Binder mutations against a CheW-like domain-containing protein

The target was a CheW-like domain-containing protein from Bacillaceae: MKTNENHQNTVTLPEEMMLVEFYLGKELFGIPVKNVNEIIMPTQVTPVPRSKPYIEGITDIRGEVLPVIDLAMFLSIPVQENSEQDRFIVTEISEQRAIFHVSGVEQILSVTKIEKPNDLSNRNQFVSGVIRNQEQIILLLDFEKMFSEIIALNEPEM

The starting design was a 68-residue minibinder: RPFVAIPDPSPDGERVLVLVHTADGERVEVPVDETVDFTAPDGRRYRARAELDENGNAYLTELERLPQ

Co-folded model of the target and the binder:
């Protein structure tokens, strides 16, 4: 038969990676700290006509206009709206800046071991790894891939 | 850098704090309109100042590594 015991495909990093742990709904995700410029409380967002549904719009952060992305919607994760725990994560990835609207920020984690996604977690092309922190399972996202796809799909002339 | 800043209401709800979360599980409170010096897990010292922007968002206006 089939013994589906995985001899886990775990990558041990040569040095610790620092992550911000955040929620989309009740699920936990991570973003490298190096890509986080700041975290702010949600602010007023101006809708952009004819944008994809997961583009909430644009907002002005101290003179810089940035797109606000509903990350849960982009990843098709159901979440409640209007939570006091919601945050905007202001990011910079490969010289491109955007804001991700998330359901909350939990903590910083230092990790050295990342598991490869299995068939269930690999259903989303943007999940690049799985991290176990005690009883928690945290999904690592490939923000560079997400950013490239979001920008390509929403490139209007400006 | 070994930390991230997260805005949060104060325990009494009267103002907004910026919580500097460090990798060792410590949290340094930086009240709006104040400047705080702290030591990060890498052993380096930092100075952080928090302010409100024109939209009422709390953020760090200053985050610099101190000498030595």
């Amino acid at each position: 038969m089939k013994t589906n015991e995985n001899h886990q495909n775990t990558v041990t990093l040569p040095e610790e990676m620092m992550l911000v742990e955040f929620y989309l709904g009740k699920e936990l995700f991570g973003i490298p700290v190096k890509n986080v410029n700041e975290i702010i409380m949600p602010t007023q967002v101006t809708p952009v006509p004819r944008s994809k549904p997961y583009i909430e719009g644009i907002t002005d952060i101290r003179g810089e206009v940035l797109p606000v992305i509903d990350l849960a919607m982009f990843l098709s994760i159901p979440v409640q709206e209007n939570s006091e725990q919601d945050r905007f994560i202001v990011t910079e990835i490969s010289e491109q800046r955007a804001i991700f609207h998330v359901s909350g920020v939990e903590q910083i984690l230092s990790v050295t071991k990342i598991e490869k996604p299995n068939d269930l977690s690999n259903r989303n092309q943007f999940v690049s790894g799985v991290i176990r922190n005690q009883e928690q399972i945290i999904l690592l996202l490939d923000f560079e891939k997400m950013f490239s796809e979001i920008i390509a799909l929403n490139e209007p002339e400006m | 850098r070994p930390f991230v800043a997260i805005p949060d209401p104060s325990p009494d709800g009267e103002r907004v704090l910026v919580l500097v979360h460090t990798a060792d599980g410590e949290r340094v409170e930086v009240p709006v309109d104040e400047t705080v010096d702290f030591t990060a897990p890498d052993g380096r010292r930092y100075r952080a100042r928090a302010e409100l922007d024109e939209n009422g968002n709390a953020y760090l206006t200053e985050l610099e590594r101190l000498p030595q």

All complexes were modeled and all binding outcomes predicted from them, not measured.

1. The first variant combined D8N, R27D and A58L. Binder Asp8 formed a salt bridge with target Arg87, while Arg27 grazed target Glu106 and Ala58 grazed target Ile39 and Ile40. Set against the starting design, the initial reference, the variant was predicted to be a far weaker binder. It could not be placed reliably on the target. Losing the salt bridge may have contributed, but no mutation could be singled out.

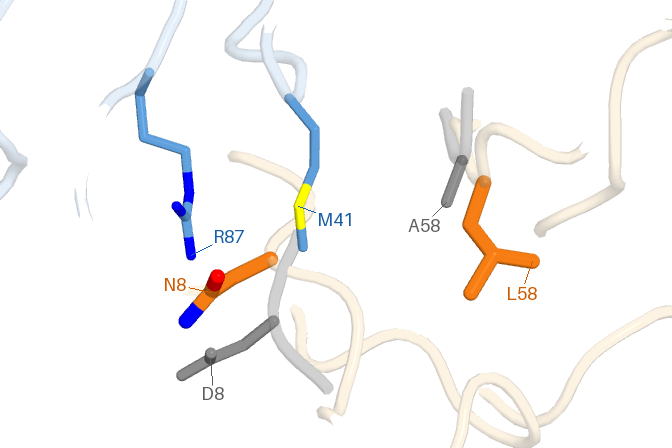
D8N and A58L overlaid on the earlier pose near target Met41 and Arg87, with old side chains gray, new ones orange and target residues blue. Each close-up shows one of several predicted models, with close polar atoms joined by dashes; the text counts only contacts that most of the models share.

2. S10D altered a loop serine that had no stable contact with the target. With this mutation, the binder's predicted hold tightened greatly, and the variant became the reference. Asp10 made no stable contact either, but the pose shifted. Binder Ala5 gained a backbone hydrogen bond with target Ile39, and binder Ile6 and Val20 settled against target Ile108. Binder Val4 left target Ile39 and Ile108, and Ile6 left target Val105. The benefit was probably indirect.

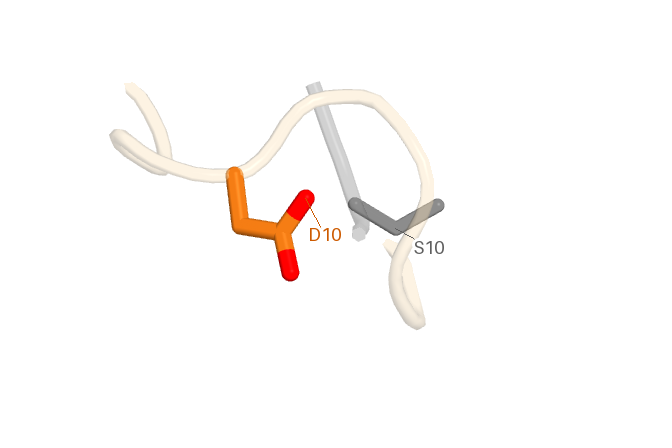
S10D, with no target residue near enough to show.

3. R1N and P7L came next. Binder Arg1 hydrogen-bonded to the backbone of target Val36 and lay against Asn37, while Pro7, in the binder's first strand, rested on target Ile39, Ile40 and Met41. The model suggested that the pair hindered recognition, and the reference stood. Asn1 lost the arginine's contacts, and binder Ile6 left target Ile108. Leu7 made a backbone hydrogen bond with target Ile39 but packed only against Met41. The losses apparently outweighed the new bond.

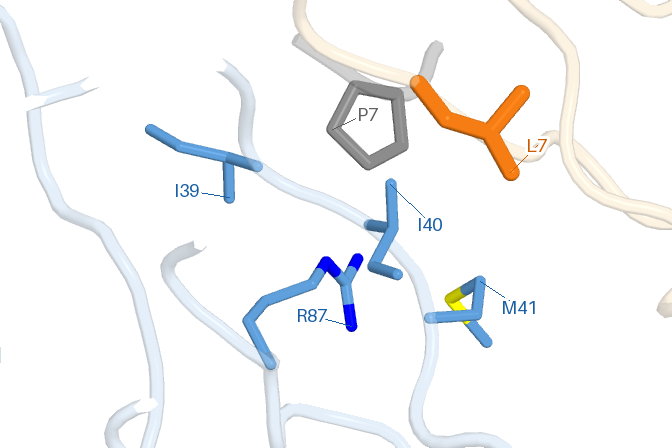
P7L beside target Ile39, Ile40, Met41 and Arg87.

4. P7S replaced the same proline, together with D8M and R27E, whose original residues had no stable target contacts in the reference. In the prediction, these mutations rendered the binder more potent, and all three were carried forward. Ser7 bonded backbone to backbone with target Ile39 and touched Ile40, although binder Ile6 again left target Ile108. Met8 and Glu27 stayed unengaged. Serine supplies the backbone NH that proline lacks, but so had leucine, so its smaller size or the accompanying mutations probably mattered too.

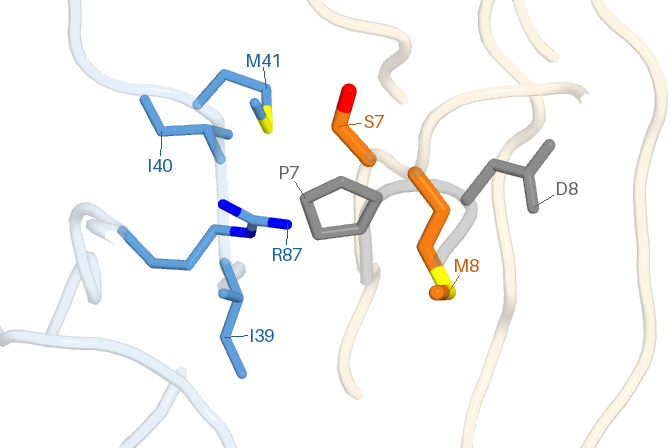
P7S and D8M with target Ile39, Ile40, Met41 and Arg87.

5. V20A shortened a second-strand valine that rested on target Ile108, and A40L enlarged a fourth-strand residue with no lasting target contact. The computed outcome was a gain in binding, and this variant became the reference. Ala20 only grazed target Ile108 and Leu40 found no partner, so the contacts did not explain the gain.

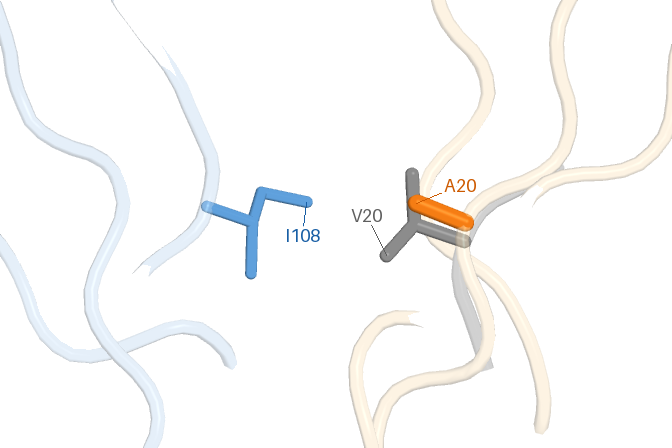
V20A next to target Ile108.

6. N57V replaced a sixth-strand asparagine that lay against target Ile40 and Met41 and hydrogen-bonded to the Met41 backbone. Set against the reference, the variant was a weaker binder in the model and was dropped. Val57 kept only the contact with target Ile40. A valine side chain cannot form hydrogen bonds, so the lost link to Met41 was the likely cost.

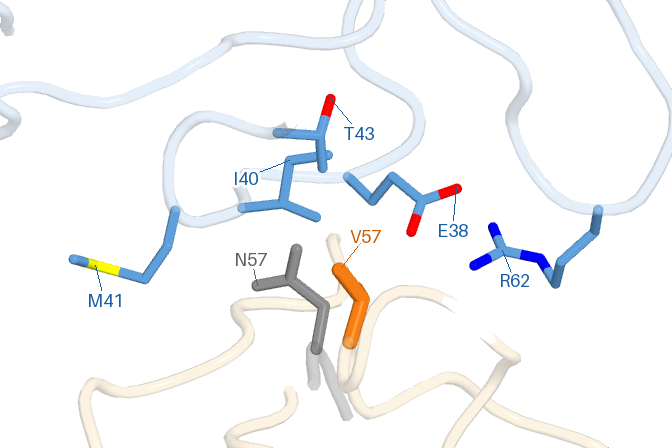
N57V among target Glu38, Ile40, Met41, Thr43 and Arg62.

7. V4Y, P9I and Y59S changed three contacting residues. In the reference, first-strand Val4 touched target Val36 and Ile39, loop Pro9 touched target Met41, and sixth-strand Tyr59 touched target Arg62. With these mutations, the predicted hold loosened greatly, and none was kept. Tyr4 additionally reached target Val20, Val33, Asn37 and Ile108, Ile9 merely brushed target Met41, and Ser59 still met target Arg62. Poorer packing at position 9, loss of the ring at 59 or crowding at 4 could each have been responsible.

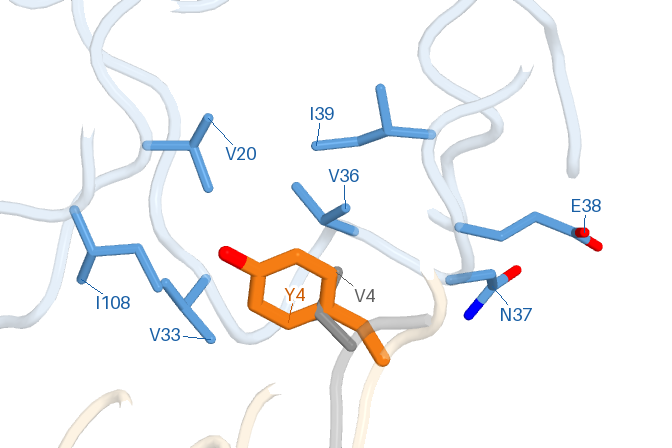
V4Y with target Val20, Val33, Val36, Asn37, Glu38, Ile39 and Ile108.

8. S7L replaced the serine that paired with target Ile39 and touched Ile40, and D24V replaced a loop aspartate that skimmed target Met18. The model suggested that the pair severely hindered recognition, leaving the reference in place. Leu7 lay against target Met41 without the bond to Ile39, and binder Ala5 lost its backbone bond with target Asn37. Bulk at position 7 may have disturbed the fit of the strand.

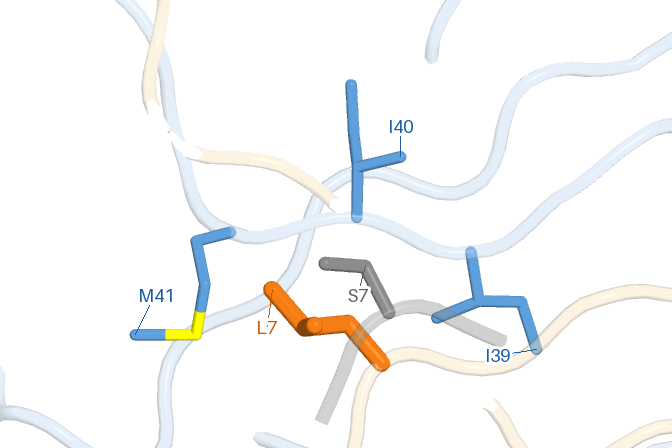
S7L beside target Ile39, Ile40 and Met41.

9. R1K and I6K put lysines in place of binder Arg1, which touched target Asn37, and first-strand Ile6, which touched target Ile39. They were predicted to render the binder far less potent and were discarded. Neither lysine held a contact, and the backbone bond between binder Ala5 and target Asn37 disappeared. A charge facing the nonpolar Ile39 was a plausible cause, though it was not tested alone.

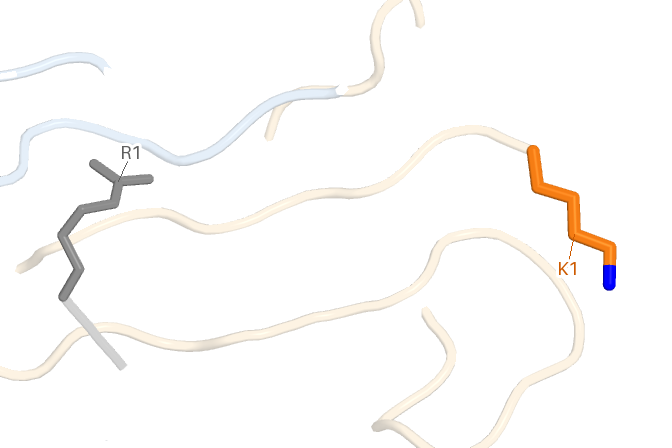
R1K, with the old binder overlaid on the new pose and no target residue in range.

10. A23Q changed a loop alanine that grazed target Met18, and Y59H changed the tyrosine lying against target Arg62. The computed outcome was no real change in binding, so the reference remained. Gln23 still only grazed target Met18, while His59 both packed against target Arg62 and hydrogen-bonded to it. One ring apparently substituted for the other.

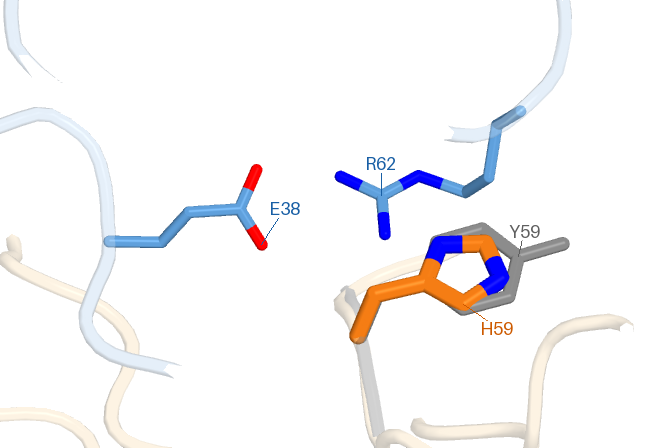
Y59H with target Glu38 and Arg62.

11. D24W and N57Y introduced aromatic side chains at binder Asp24, which skimmed target Met18, and binder Asn57, which engaged target Ile40 and Met41. Compared with the reference, this variant was predicted to be a far weaker binder and was set aside. No dependable pose emerged. As with valine, removing the Asn57 amide may have hurt, although the tryptophan could also have contributed.

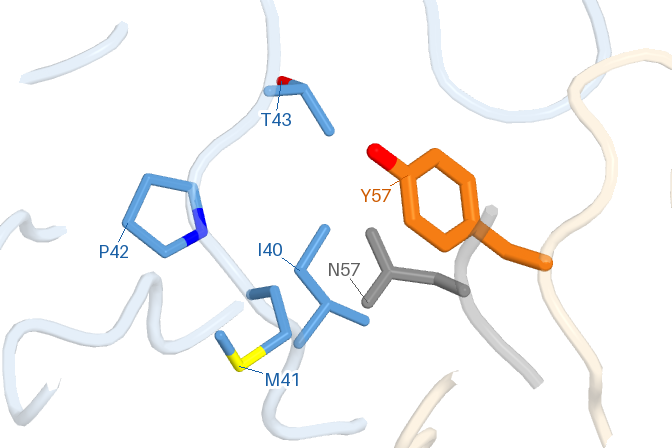
N57Y near target Ile40, Met41, Pro42 and Thr43.

12. A20V and A23E enlarged two alanines in marginal contact with target Ile108 and Met18, respectively. With both, the modeled hold was essentially unchanged, and the reference was retained. Binder Val20 regained its packing against target Ile108, binder Val4 reached target Val33, and Glu23 remained marginal. This suggested that closer contact with Ile108 offered little, unless the glutamate masked a benefit.

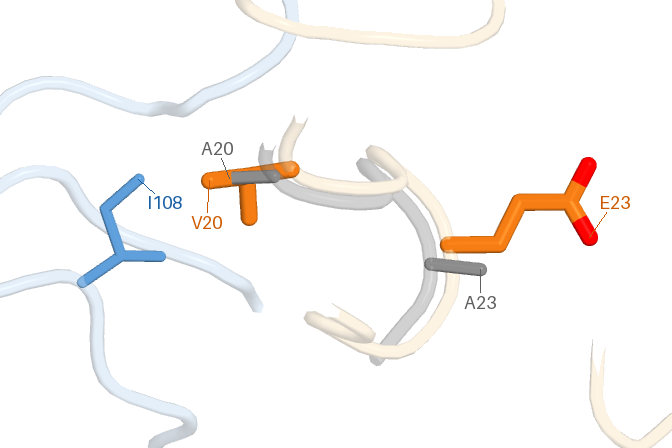
A20V and A23E with target Ile108.

13. D24L and D53Q neutralized two aspartates. Binder Asp24 skimmed target Met18, whereas Asp53, in the fifth strand, lay against target Arg62 in a salt bridge. The model suggested that the mutations hindered recognition, and they were not adopted. Leu24 had no stable contact, and Gln53 kept the packing but offered target Arg62 a neutral hydrogen bond. That was probably a poorer match for arginine than a carboxylate.

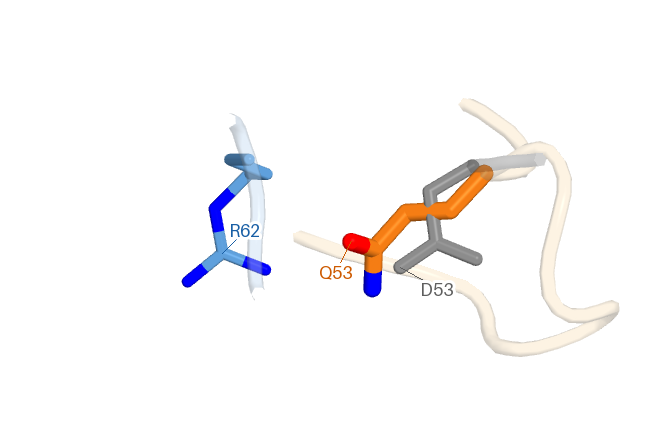
D53Q beside target Arg62.

14. M8D and P11D placed aspartates at two loop positions without lasting target contacts. They rendered the binder far less potent in the prediction, and the reference stood. Neither aspartate engaged the target, but the pose moved. Direct contacts gave no explanation; repulsion around binder Asp10 or loss of the rigid proline may have reshaped the loop.

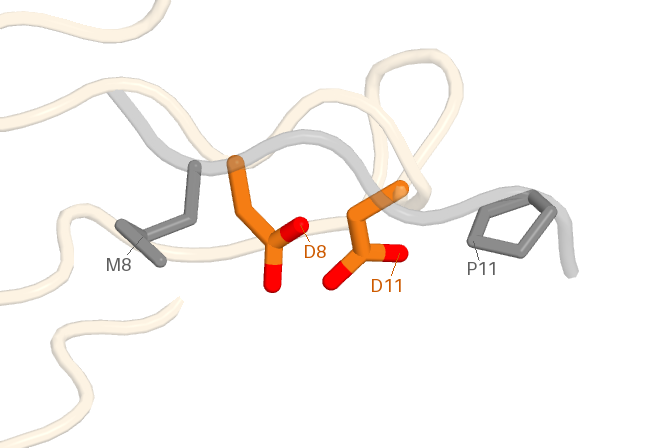
M8D and P11D, with no target residue close enough to appear.

15. F3H and S7T both lay in the first strand, where Phe3 brushed target Asn37 and Ser7 engaged target Ile39 and Ile40. The predicted outcome was a large loss of binding, and neither was kept. In a shifted pose, His3 was unengaged and Thr7 retained only the backbone bond with target Ile39. Binder Ile6 gained target Val33 and Val36, and binder Pro9 gained target Ile40. However, binder Val4 lost target Val36 and Ile39, and binder Ala5 lost its bond with target Asn37. The strand apparently fitted less well in its new position.

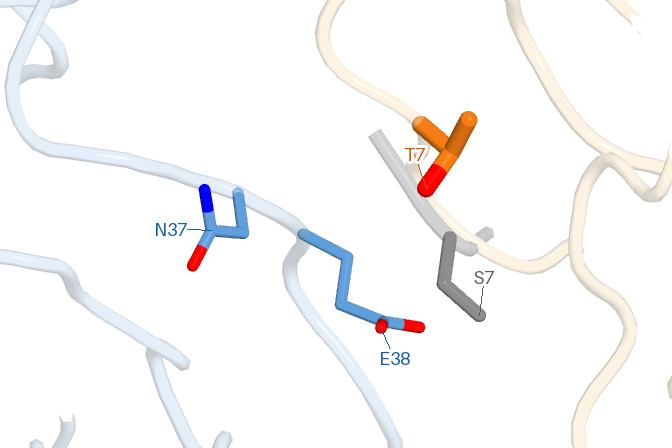
S7T near target Asn37 and Glu38, with the old binder overlaid on the new pose.

16. T22D replaced a loop threonine that rested on target Val33. Set against the reference, the variant was computed to be a far weaker binder and was rejected. Asp22 made no stable contact, and binder Val4 reached target Val33 instead. Aspartate lacks threonine's methyl group and is costly to remove from water, which probably made it unsuitable for this nonpolar spot.

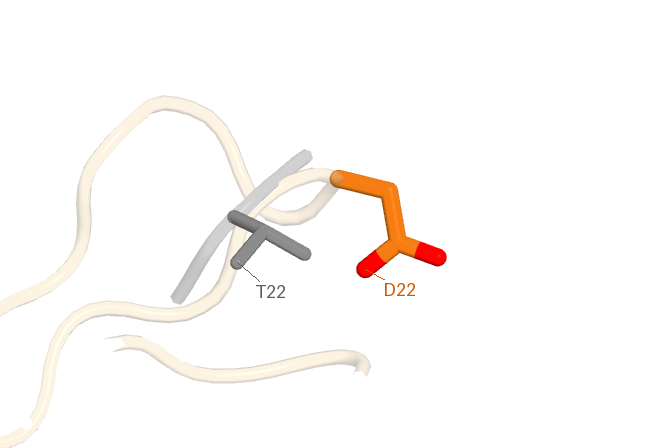
T22D, with the old binder superimposed on the new pose and no target residue near enough to draw.

17. N55D altered a loop asparagine that touched target Thr43 and hydrogen-bonded to the backbone of target Asp60. With it, the predicted hold was about the same, and the reference did not change. Asp55 kept the contact with target Thr43 but lost the hydrogen bond, which therefore seemed dispensable.

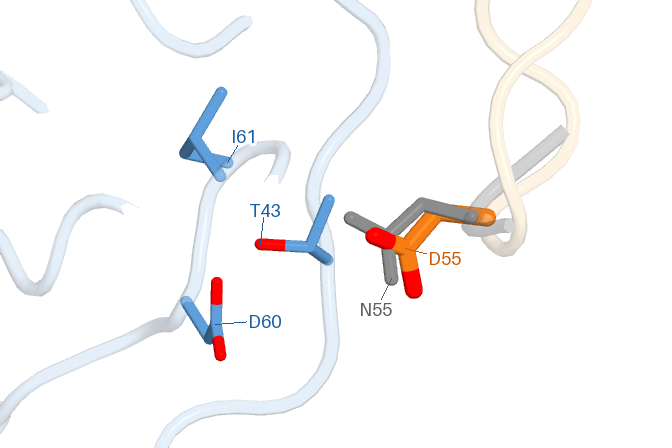
N55D with target Thr43, Asp60 and Ile61.

The best design was variant 5, which carried P7S, D8M, S10D, V20A, R27E and A40L and was predicted to bind far better than the starting design: RPFVAISMPDPDGERVLVLAHTADGEEVEVPVDETVDFTLPDGRRYRARAELDENGNAYLTELERLPQ

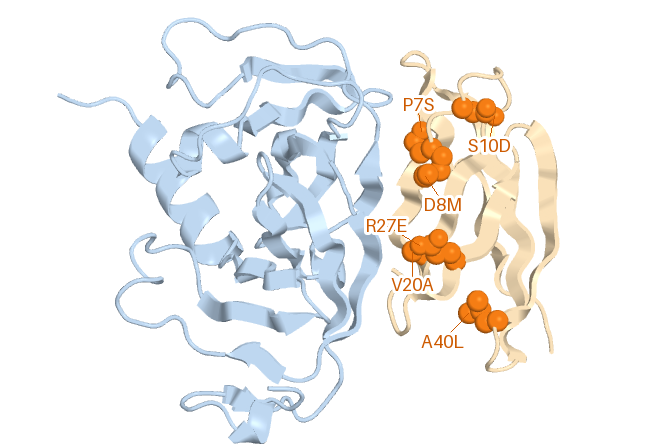
The final complex, with the target pale blue, the binder pale orange and side chains that differ from the start as orange spheres.

The predictions favored a binder whose first strand paired with the target backbone, Ala5 bonding with target Asn37 and Ile39, and Ser7 with Ile39. Around this pairing, binder Val4 and Ile6 covered target Ile39, binder Pro9 met target Met41, and binder Arg1 met target Asn37. Single mutations supported threonine over aspartate at binder position 22, facing target Val33, and a hydrogen-bonding asparagine at 57, facing the target Met41 backbone. Binder Asp10 also helped, without a stable contact of its own.

Combined mutations pointed, less certainly, to a small residue at binder position 7, a nonpolar one at 6, and an acid at 53 with a ring at 59 to engage target Arg62. The predictions disfavored variants that put charges against nonpolar target residues, placed leucine or threonine at position 7, or clustered acids in the following loop. Extra contacts alone did not ensure better predicted binding.